# Mutation series on a minibinder against a DUF6572 protein

A phenylalanine on one of the target's helices marked the site, with side chains from several parts of the starting binder gathered around its ring. The target was a DUF6572 domain-containing protein from Bacillota, and the binder was a helical minibinder of 93 residues.

Target sequence: MSVAEINQVDAMGISKDGKGLILMISDHLDWNNEAEHLFLLQEKINAYLGYIEANEFLDVYPNLKFEYYIIELHFKYPITTNCWRFIKAINTQLEEFCIKVTYKVEV

Starting binder: SAKLRELLAMMLSDFAIDIAKEVIEEVLGPGPRAEEFAEKLKEKVREKIKARDGYMSVETFLEMLEEGIDELTGFTEEEKRDILEFSKAELRK

Computed backbone of the complex, before any changes:
Amino acid sequence: MSVAEINQVDAMGISKDGKGLILMISDHLDWNNEAEHLFLLQEKINAYLGYIEANEFLDVYPNLKFEYYIIELHFKYPITTNCWRFIKAINTQLEEFCIKVTYKVEV
Amino acid sequence: SAKLRELLAMMLSDFAIDIAKEVIEEVLGPGPRAEEFAEKLKEKVREKIKARDGYMSVETFLEMLEEGIDELTGFTEEEKRDILEFSKAELRK
Repeated sequence: MSVAEINQVDAMGISKDGKGLILMISDHLDWNNEAEHLFLLQEKINAYLGYIEANEFLDVYPNLKFEYYIIELHFKYPITTNCWRFIKAINTQLEEFCIKVTYKVEV
Repeated sequence: SAKLRELLAMMLSDFAIDIAKEVIEEVLGPGPRAEEFAEKLKEKVREKIKARDGYMSVETFLEMLEEGIDELTGFTEEEKRDILEFSKAELRK
């Protein structure tokens, strides 16, 4: 999981209902280079998807099974309309895999 | 999964080409030629994304963009060079 290993405050946690795994990505980049930022985000999300598909979370939570996964993006700066559209489109593709991308913006 | 990786990459590449569409229109004029260029380019880049199993960075996207532009027919080499050069500048802002 390349993103979690490189200068990112990542956390992984179990959902309040106990059925989901929450994987967090910290994104501190502003949007002055929007296209490059979106390409990096795509790479980071793909790395997390690979982590989920390989069940690598069993190294942290042995003997746990999850019914769903949430990739939670934590943005320092408010997202752009294109980023919002990108996240929405990703969620449409991920729906059948029980994976959802959500986001929060720092206050 | 390779299929999901490809779909995400293809979706982002289409967005990037749409961002560059103003450049395409500046070179070709707005209208059917610019639309044809953009749509054919999307198809070429999608094929290249599949050939790479959906792995894409901004650097490899720009390589695929250049290759895709080179493969288009019905456009002059000057038109292709201008579109490539200005699209890179627009996307690297």

Every structure and binding outcome here came from computation, not experiment. Each variant was made from, and compared with, the best binder so far, called the parent.

Variant 1. For binding to the target, p.Arg92Asn was predicted to be inconsequential. Arg92, in binder helix 4, had formed a salt bridge with target Glu36, whereas the shorter, neutral asparagine found no lasting partner. The bridge apparently contributed little, as is common for exposed charge pairs. The starting design remained the parent.

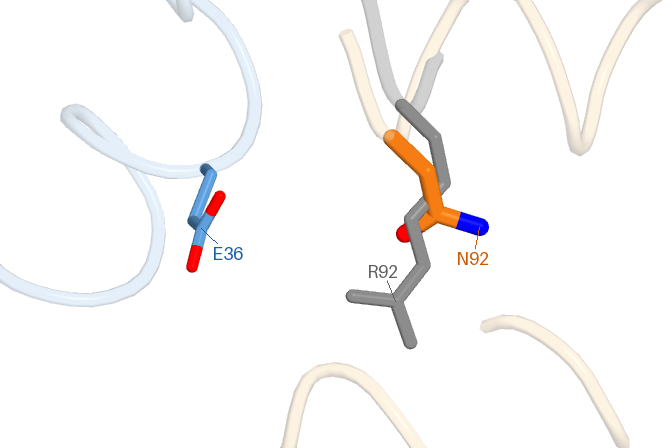
Binder p.Arg92Asn beside target Glu36, with the old side chain gray, the new one orange and the target blue. In every panel, a dashed line is a polar contact in that particular model; only those that persist from model to model count as bonds in the text.

Variant 2. Basically, p.Leu4Gly pushed predicted binding far downward. Leu4, early in binder helix 1, had rested against target Leu94 and Phe97, and with glycine the binder could not be placed reliably. Glycine removed the hydrophobic side chain and may also have loosened the helix. It was not kept.

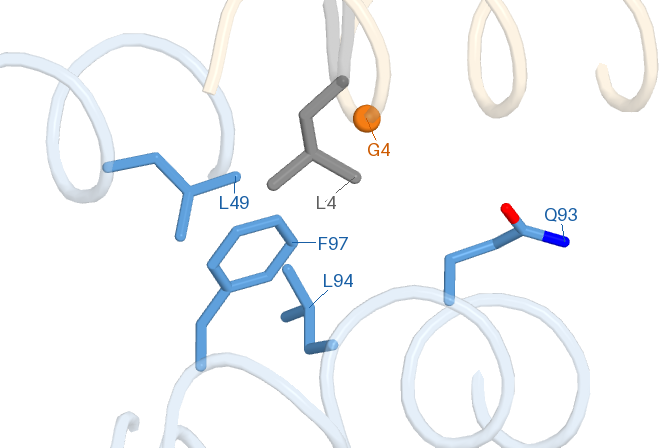
Binder p.Leu4Gly with target Leu49, Gln93, Leu94 and Phe97.

Variant 3. Applied to the parent, p.Arg5Tyr disfavored binding in the model. Arg5 of binder helix 1 had lain against target Asn46, but the tyrosine variant had no dependable docked position. A rigid ring may have suited this polar spot less well than a flexible, charged chain. Arginine stayed.

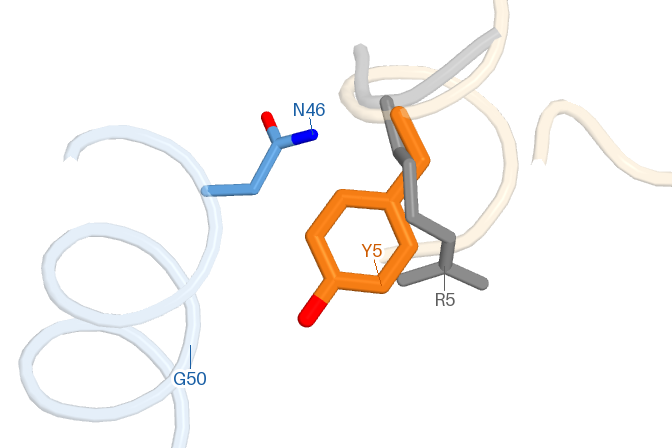
Binder p.Arg5Tyr with target Asn46 and Gly50.

Variant 4. The p.Arg5Gln variant's predicted affinity was lower than the parent's. Its placement was uncertain, so whether glutamine kept arginine's contact with target Asn46 could not be read. Polarity and flexibility alone seemed insufficient, and the mutation was dropped.

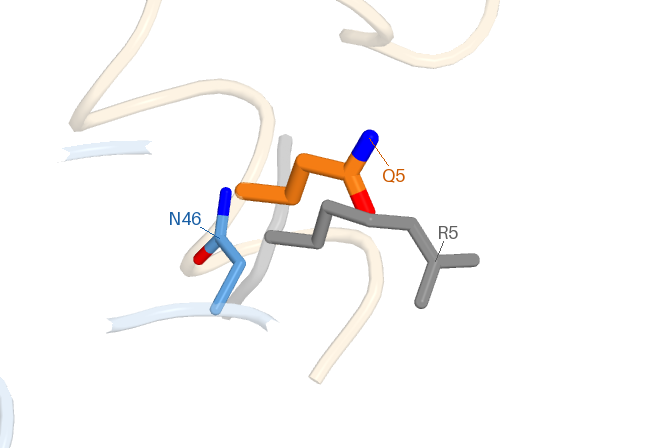
Binder p.Arg5Gln beside target Asn46.

Variant 5. With p.Phe15Trp/p.Ser57Lys, the modelled association seemed to deteriorate sharply. Phe15 of binder helix 1 had packed against target Arg85 and Phe86, while binder loop residue Ser57 had only grazed target Phe39 and Glu43. No trustworthy complex emerged. The larger indole may have crowded the interface, but its effect could not be separated from the lysine's. Neither was retained.

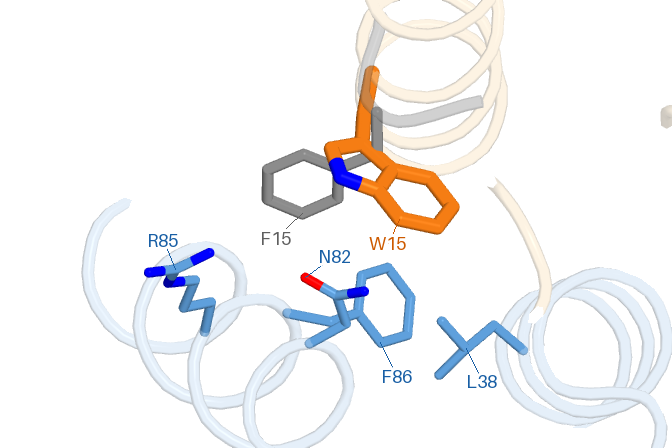
Binder p.Phe15Trp with target Leu38, Asn82, Arg85 and Phe86.

Variant 6. For computed binding, p.Lys93Arg made little difference. The binder's last residue kept its backbone hydrogen bond to target Asn33, a contact that plausibly depended little on which basic side chain was present. Elsewhere, binder Leu4 lost its packing against target Phe97 without evident cost. The parent was unchanged.

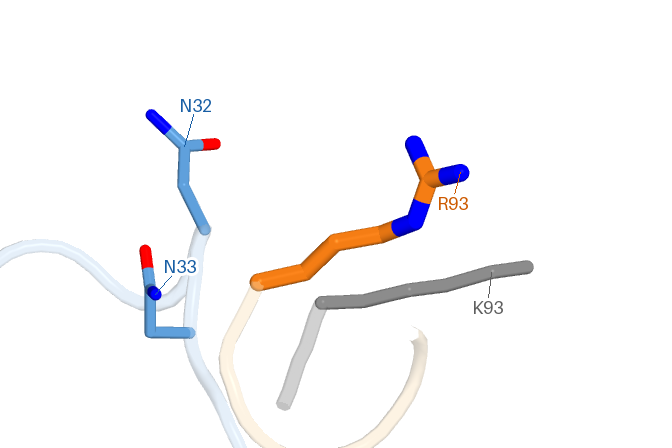
Binder p.Lys93Arg with target Asn32 and Asn33.

Variant 7. In essence, p.Leu8Glu drove expected binding steeply downward. Leu8 of binder helix 1 had sat against target Ile90, and the glutamate variant settled into no clear binding mode. The likely cost was stripping water from a carboxylate beside a hydrophobic surface. The mutation was discarded.

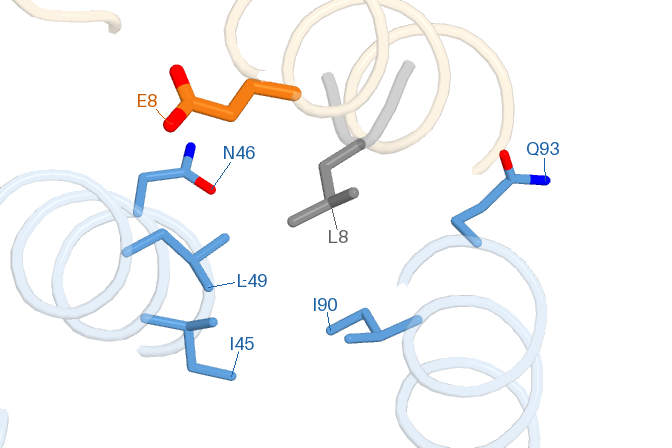
Binder p.Leu8Glu with target Ile45, Asn46, Leu49, Ile90 and Gln93.

Variant 8. Introduced into the parent, p.Arg5Lys was predicted to disfavor binding. Lysine preserved the positive charge, yet the complex was too uncertain to show a counterpart to arginine's contact with target Asn46. Since tyrosine and glutamine had also fallen short, arginine's reach or its flat guanidinium group may have mattered. Binder Arg5 was kept.

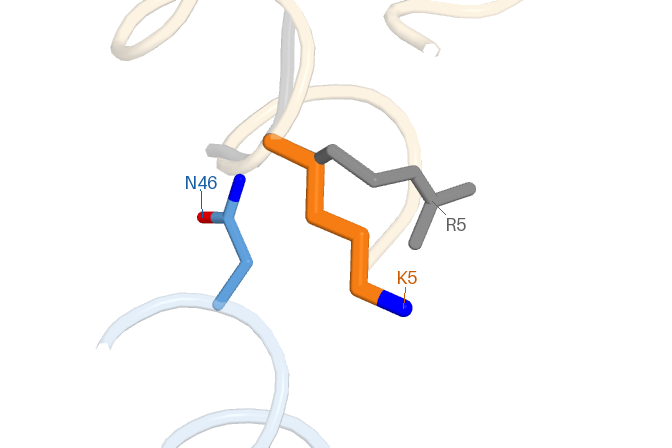
Binder p.Arg5Lys beside target Asn46.

Variant 9. Seemingly, the p.Ile19His/p.Leu91Trp variant's computed affinity was below the parent's. In binder helix 1, histidine only brushed target Asn82, as isoleucine had. In helix 4, tryptophan packed against target Ala35, where leucine had made only glancing contact with Ala35 and Glu36. Binder Arg92 lost its bridge to target Glu36, but that loss had been harmless in variant 1, so the contacts did not explain the decline. The pair was set aside.

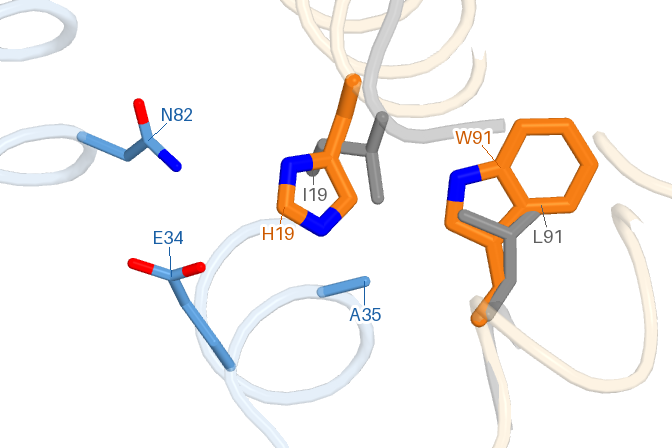
Binder p.Ile19His/p.Leu91Trp with target Glu34, Ala35 and Asn82.

Variant 10. With p.Leu12Gln/p.Leu91Phe, predicted association appeared to weaken. Leu12 of binder helix 1 had nestled among target Leu38, Phe39, Gln42 and Phe86, whereas binder Leu91 had been peripheral. The variant could not be docked with confidence. An amide in that mostly hydrophobic pocket was the likelier cause, though neither mutation was tested alone. Both were dropped.

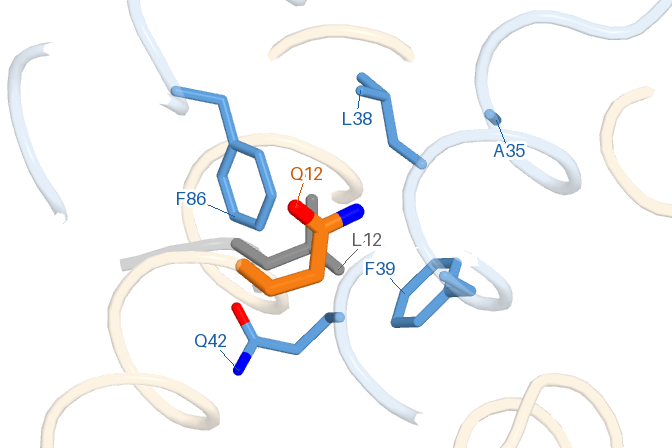
Binder p.Leu12Gln with target Ala35, Leu38, Phe39, Gln42 and Phe86.

Variant 11. For predicted binding, p.Leu8Val was highly beneficial. Leucine had contacted target Ile90, while valine lay against target Gln42, Asn46 and Phe86. Binder Arg5 gained a backbone hydrogen bond to target Asn46, and the bridge from binder Arg92 to target Glu36 disappeared. The shorter side chain may have let helix 1 seat more snugly while, unlike glutamate, keeping the position nonpolar. This variant became the parent.

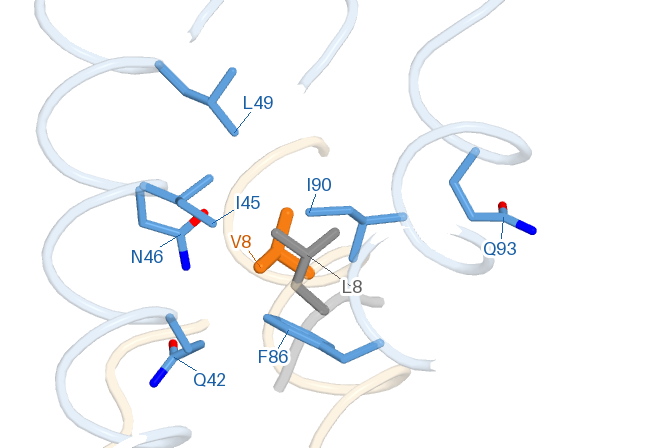
Binder p.Leu8Val among target residues including Gln42, Asn46, Phe86 and Ile90.

Variant 12. Basically, p.Ser1Lys moved modelled binding downward. The binder's N-terminal serine had made both backbone and side-chain hydrogen bonds to target Glu53, which lysine scarcely touched. Binder Met11 also lost its packing against target Ile90. A well-placed hydroxyl seemed more useful here than an opposite charge on a long chain, and serine stayed.

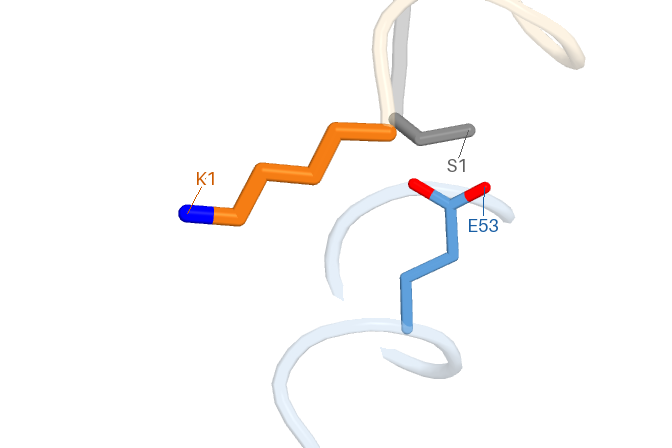
Binder p.Ser1Lys beside target Glu53.

Variant 13. Applied to the parent, p.Phe15Trp/p.Met56Trp strongly disfavored computed binding. Binder Phe15 had contacted target Arg85, Phe86 and Ala89. Binder loop residue Met56 had packed against target Phe39 and made a backbone hydrogen bond to target Gln42. The variant gave no reliable arrangement and was discarded. A second large decline involving Trp15 suggested too much bulk there, although the accompanying mutation again prevented firm attribution.

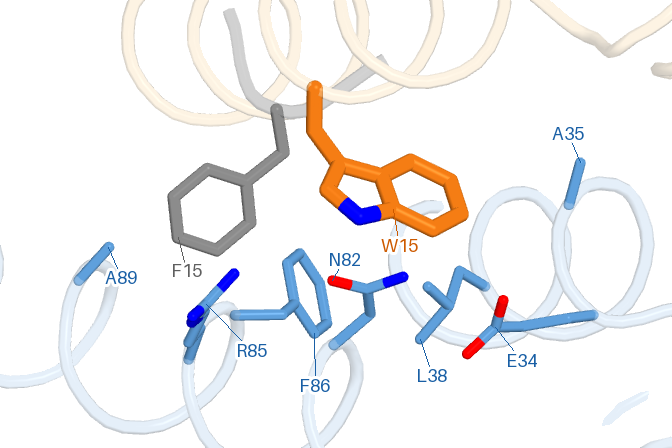
Binder p.Phe15Trp among target residues including Leu38, Asn82, Arg85, Phe86 and Ala89.

Variant 14. The p.Val58Phe variant's expected affinity was far higher than the parent's. Val58 of binder helix 3 had packed against target Phe39, and phenylalanine kept that contact while reaching target Glu36. The ring probably covered more of this surface and gave Phe39 an aromatic partner. The mutation was carried forward with p.Leu8Val.

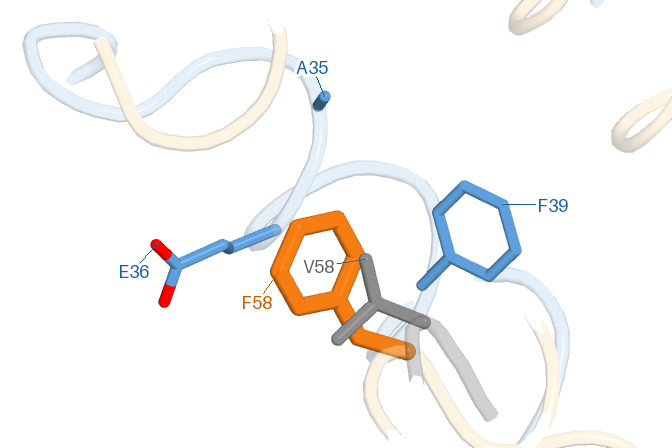
Binder p.Val58Phe with target Ala35, Glu36 and Phe39.

Variant 15. With p.Ala9Thr, the computed association seemed to deteriorate. Ala9 of binder helix 1 had only skimmed target Gln42 and Asn46, whereas threonine hydrogen-bonded to both. Binder Arg5 gained a salt bridge with target Glu53, but binder Glu59 came close to the like-charged target Glu36. That repulsion, or threonine's weaker helix preference, may have outweighed the new bonds. Alanine was retained.

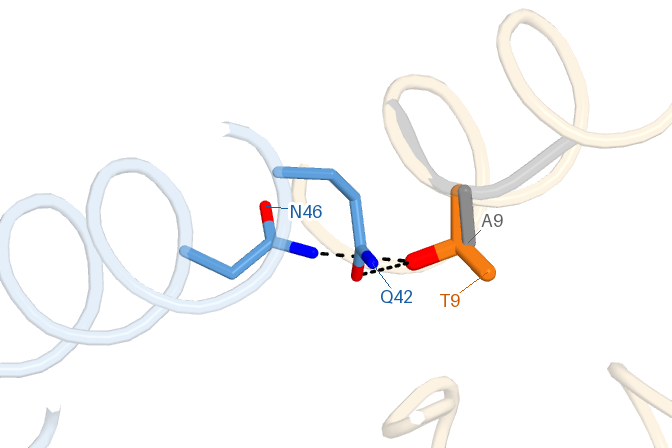
Binder p.Ala9Thr with target Gln42 and Asn46.

Variant 16. For binding to the target, p.Phe15Val/p.Ile19Met was predicted to be beneficial. In this parent, binder Phe15 had packed only against target Arg85, while valine met Asn82, Arg85 and Phe86. Binder Met19 lay against target Glu34, Ala35 and Asn82, where isoleucine had hardly reached Asn82. Binder Lys3 and Leu7 also gained contact with target Phe97. Lost were the backbone hydrogen bonds from binder Arg5 and Arg92 to target Asn46 and Asn33, respectively, and binder Val8's packing against Asn46. A smaller residue one turn from a longer one may have let helix 1 lie more evenly, but neither could be credited alone. Both entered the parent.

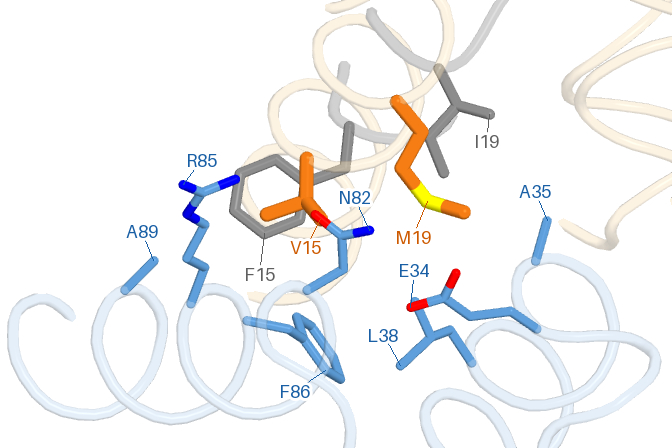
Binder p.Phe15Val/p.Ile19Met among target residues including Glu34, Ala35, Asn82, Arg85 and Phe86.

Variant 17. Essentially, p.Leu7Arg pushed predicted binding neither up nor down. Arginine, in binder helix 1, preserved leucine's packing against target Gln93 and Phe97, adding a hydrogen bond to the Gln93 backbone and a salt bridge with target Glu96. The cost of desolvating and ordering the long side chain may have cancelled these gains. Leucine stayed.

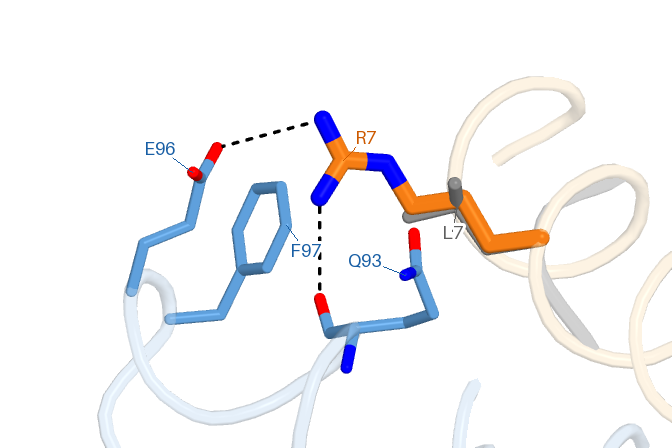
Binder p.Leu7Arg with target Gln93, Glu96 and Phe97.

Variant 18. Seemingly, the p.Arg92Val variant's modelled affinity was about the same as the parent's. Binder Arg92 by now only grazed target Asn33 and Glu36, and valine grazed Asn33 alone. Binder Phe58 picked up contact with target Ala35 without clear benefit. As with asparagine, the position appeared tolerant, and the parent was kept.

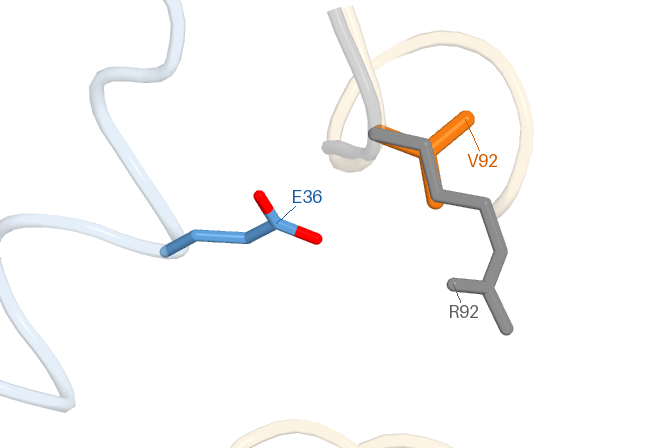
Binder p.Arg92Val beside target Glu36.

The best design overall was variant 16, carrying p.Leu8Val/p.Phe15Val/p.Ile19Met/p.Val58Phe. Its predicted binding was far better than that of the starting binder, and its interface was modelled with confidence.

Final binder: SAKLRELVAMMLSDVAIDMAKEVIEEVLGPGPRAEEFAEKLKEKVREKIKARDGYMSFETFLEMLEEGIDELTGFTEEEKRDILEFSKAELRK

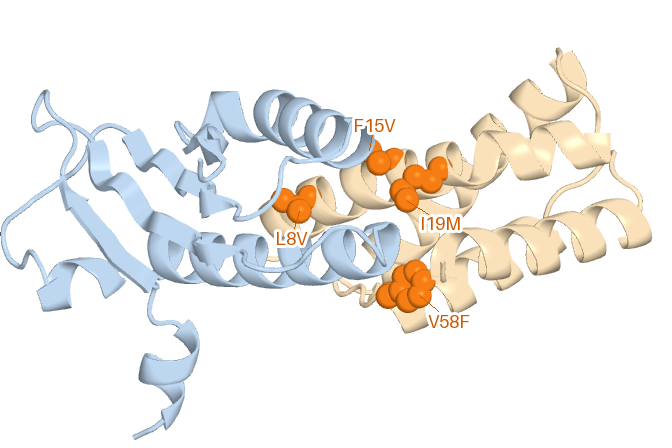
The whole final complex, with the target pale blue, the binder pale orange and side chains that differ from the start as orange spheres.

## What the predictions favored

The predictions favored a binder whose helix 1 laid a nonpolar stripe along the target. Binder Leu4 and Leu7 met target Phe97, Val8 and Met11 met target Ile90, and Leu12 sat against target Leu38, Phe39 and Phe86. Size mattered along this stripe. Valine was much better than leucine at binder position 8, and a compact Val15 was favored together with a flexible Met19 reaching target Glu34 and Ala35. Around target Phe39, which binder Ala16, Met56 and Phe61 also contacted, a large aromatic at position 58 was much better than valine.

Among polar contacts, the models favored keeping binder Ser1 hydrogen-bonded to target Glu53 and binder Arg5 against target Asn46. Binder positions 7, 92 and 93 tolerated the replacements tried, and extra hydrogen bonds or salt bridges did not by themselves mean better predicted binding.

The binder changes to avoid were glycine at position 4, glutamate at 8, lysine at 1, threonine at 9, and tyrosine, glutamine or lysine at 5. On the weaker evidence of paired mutations, the predictions also argued against a polar residue at 12 and tryptophan at 15.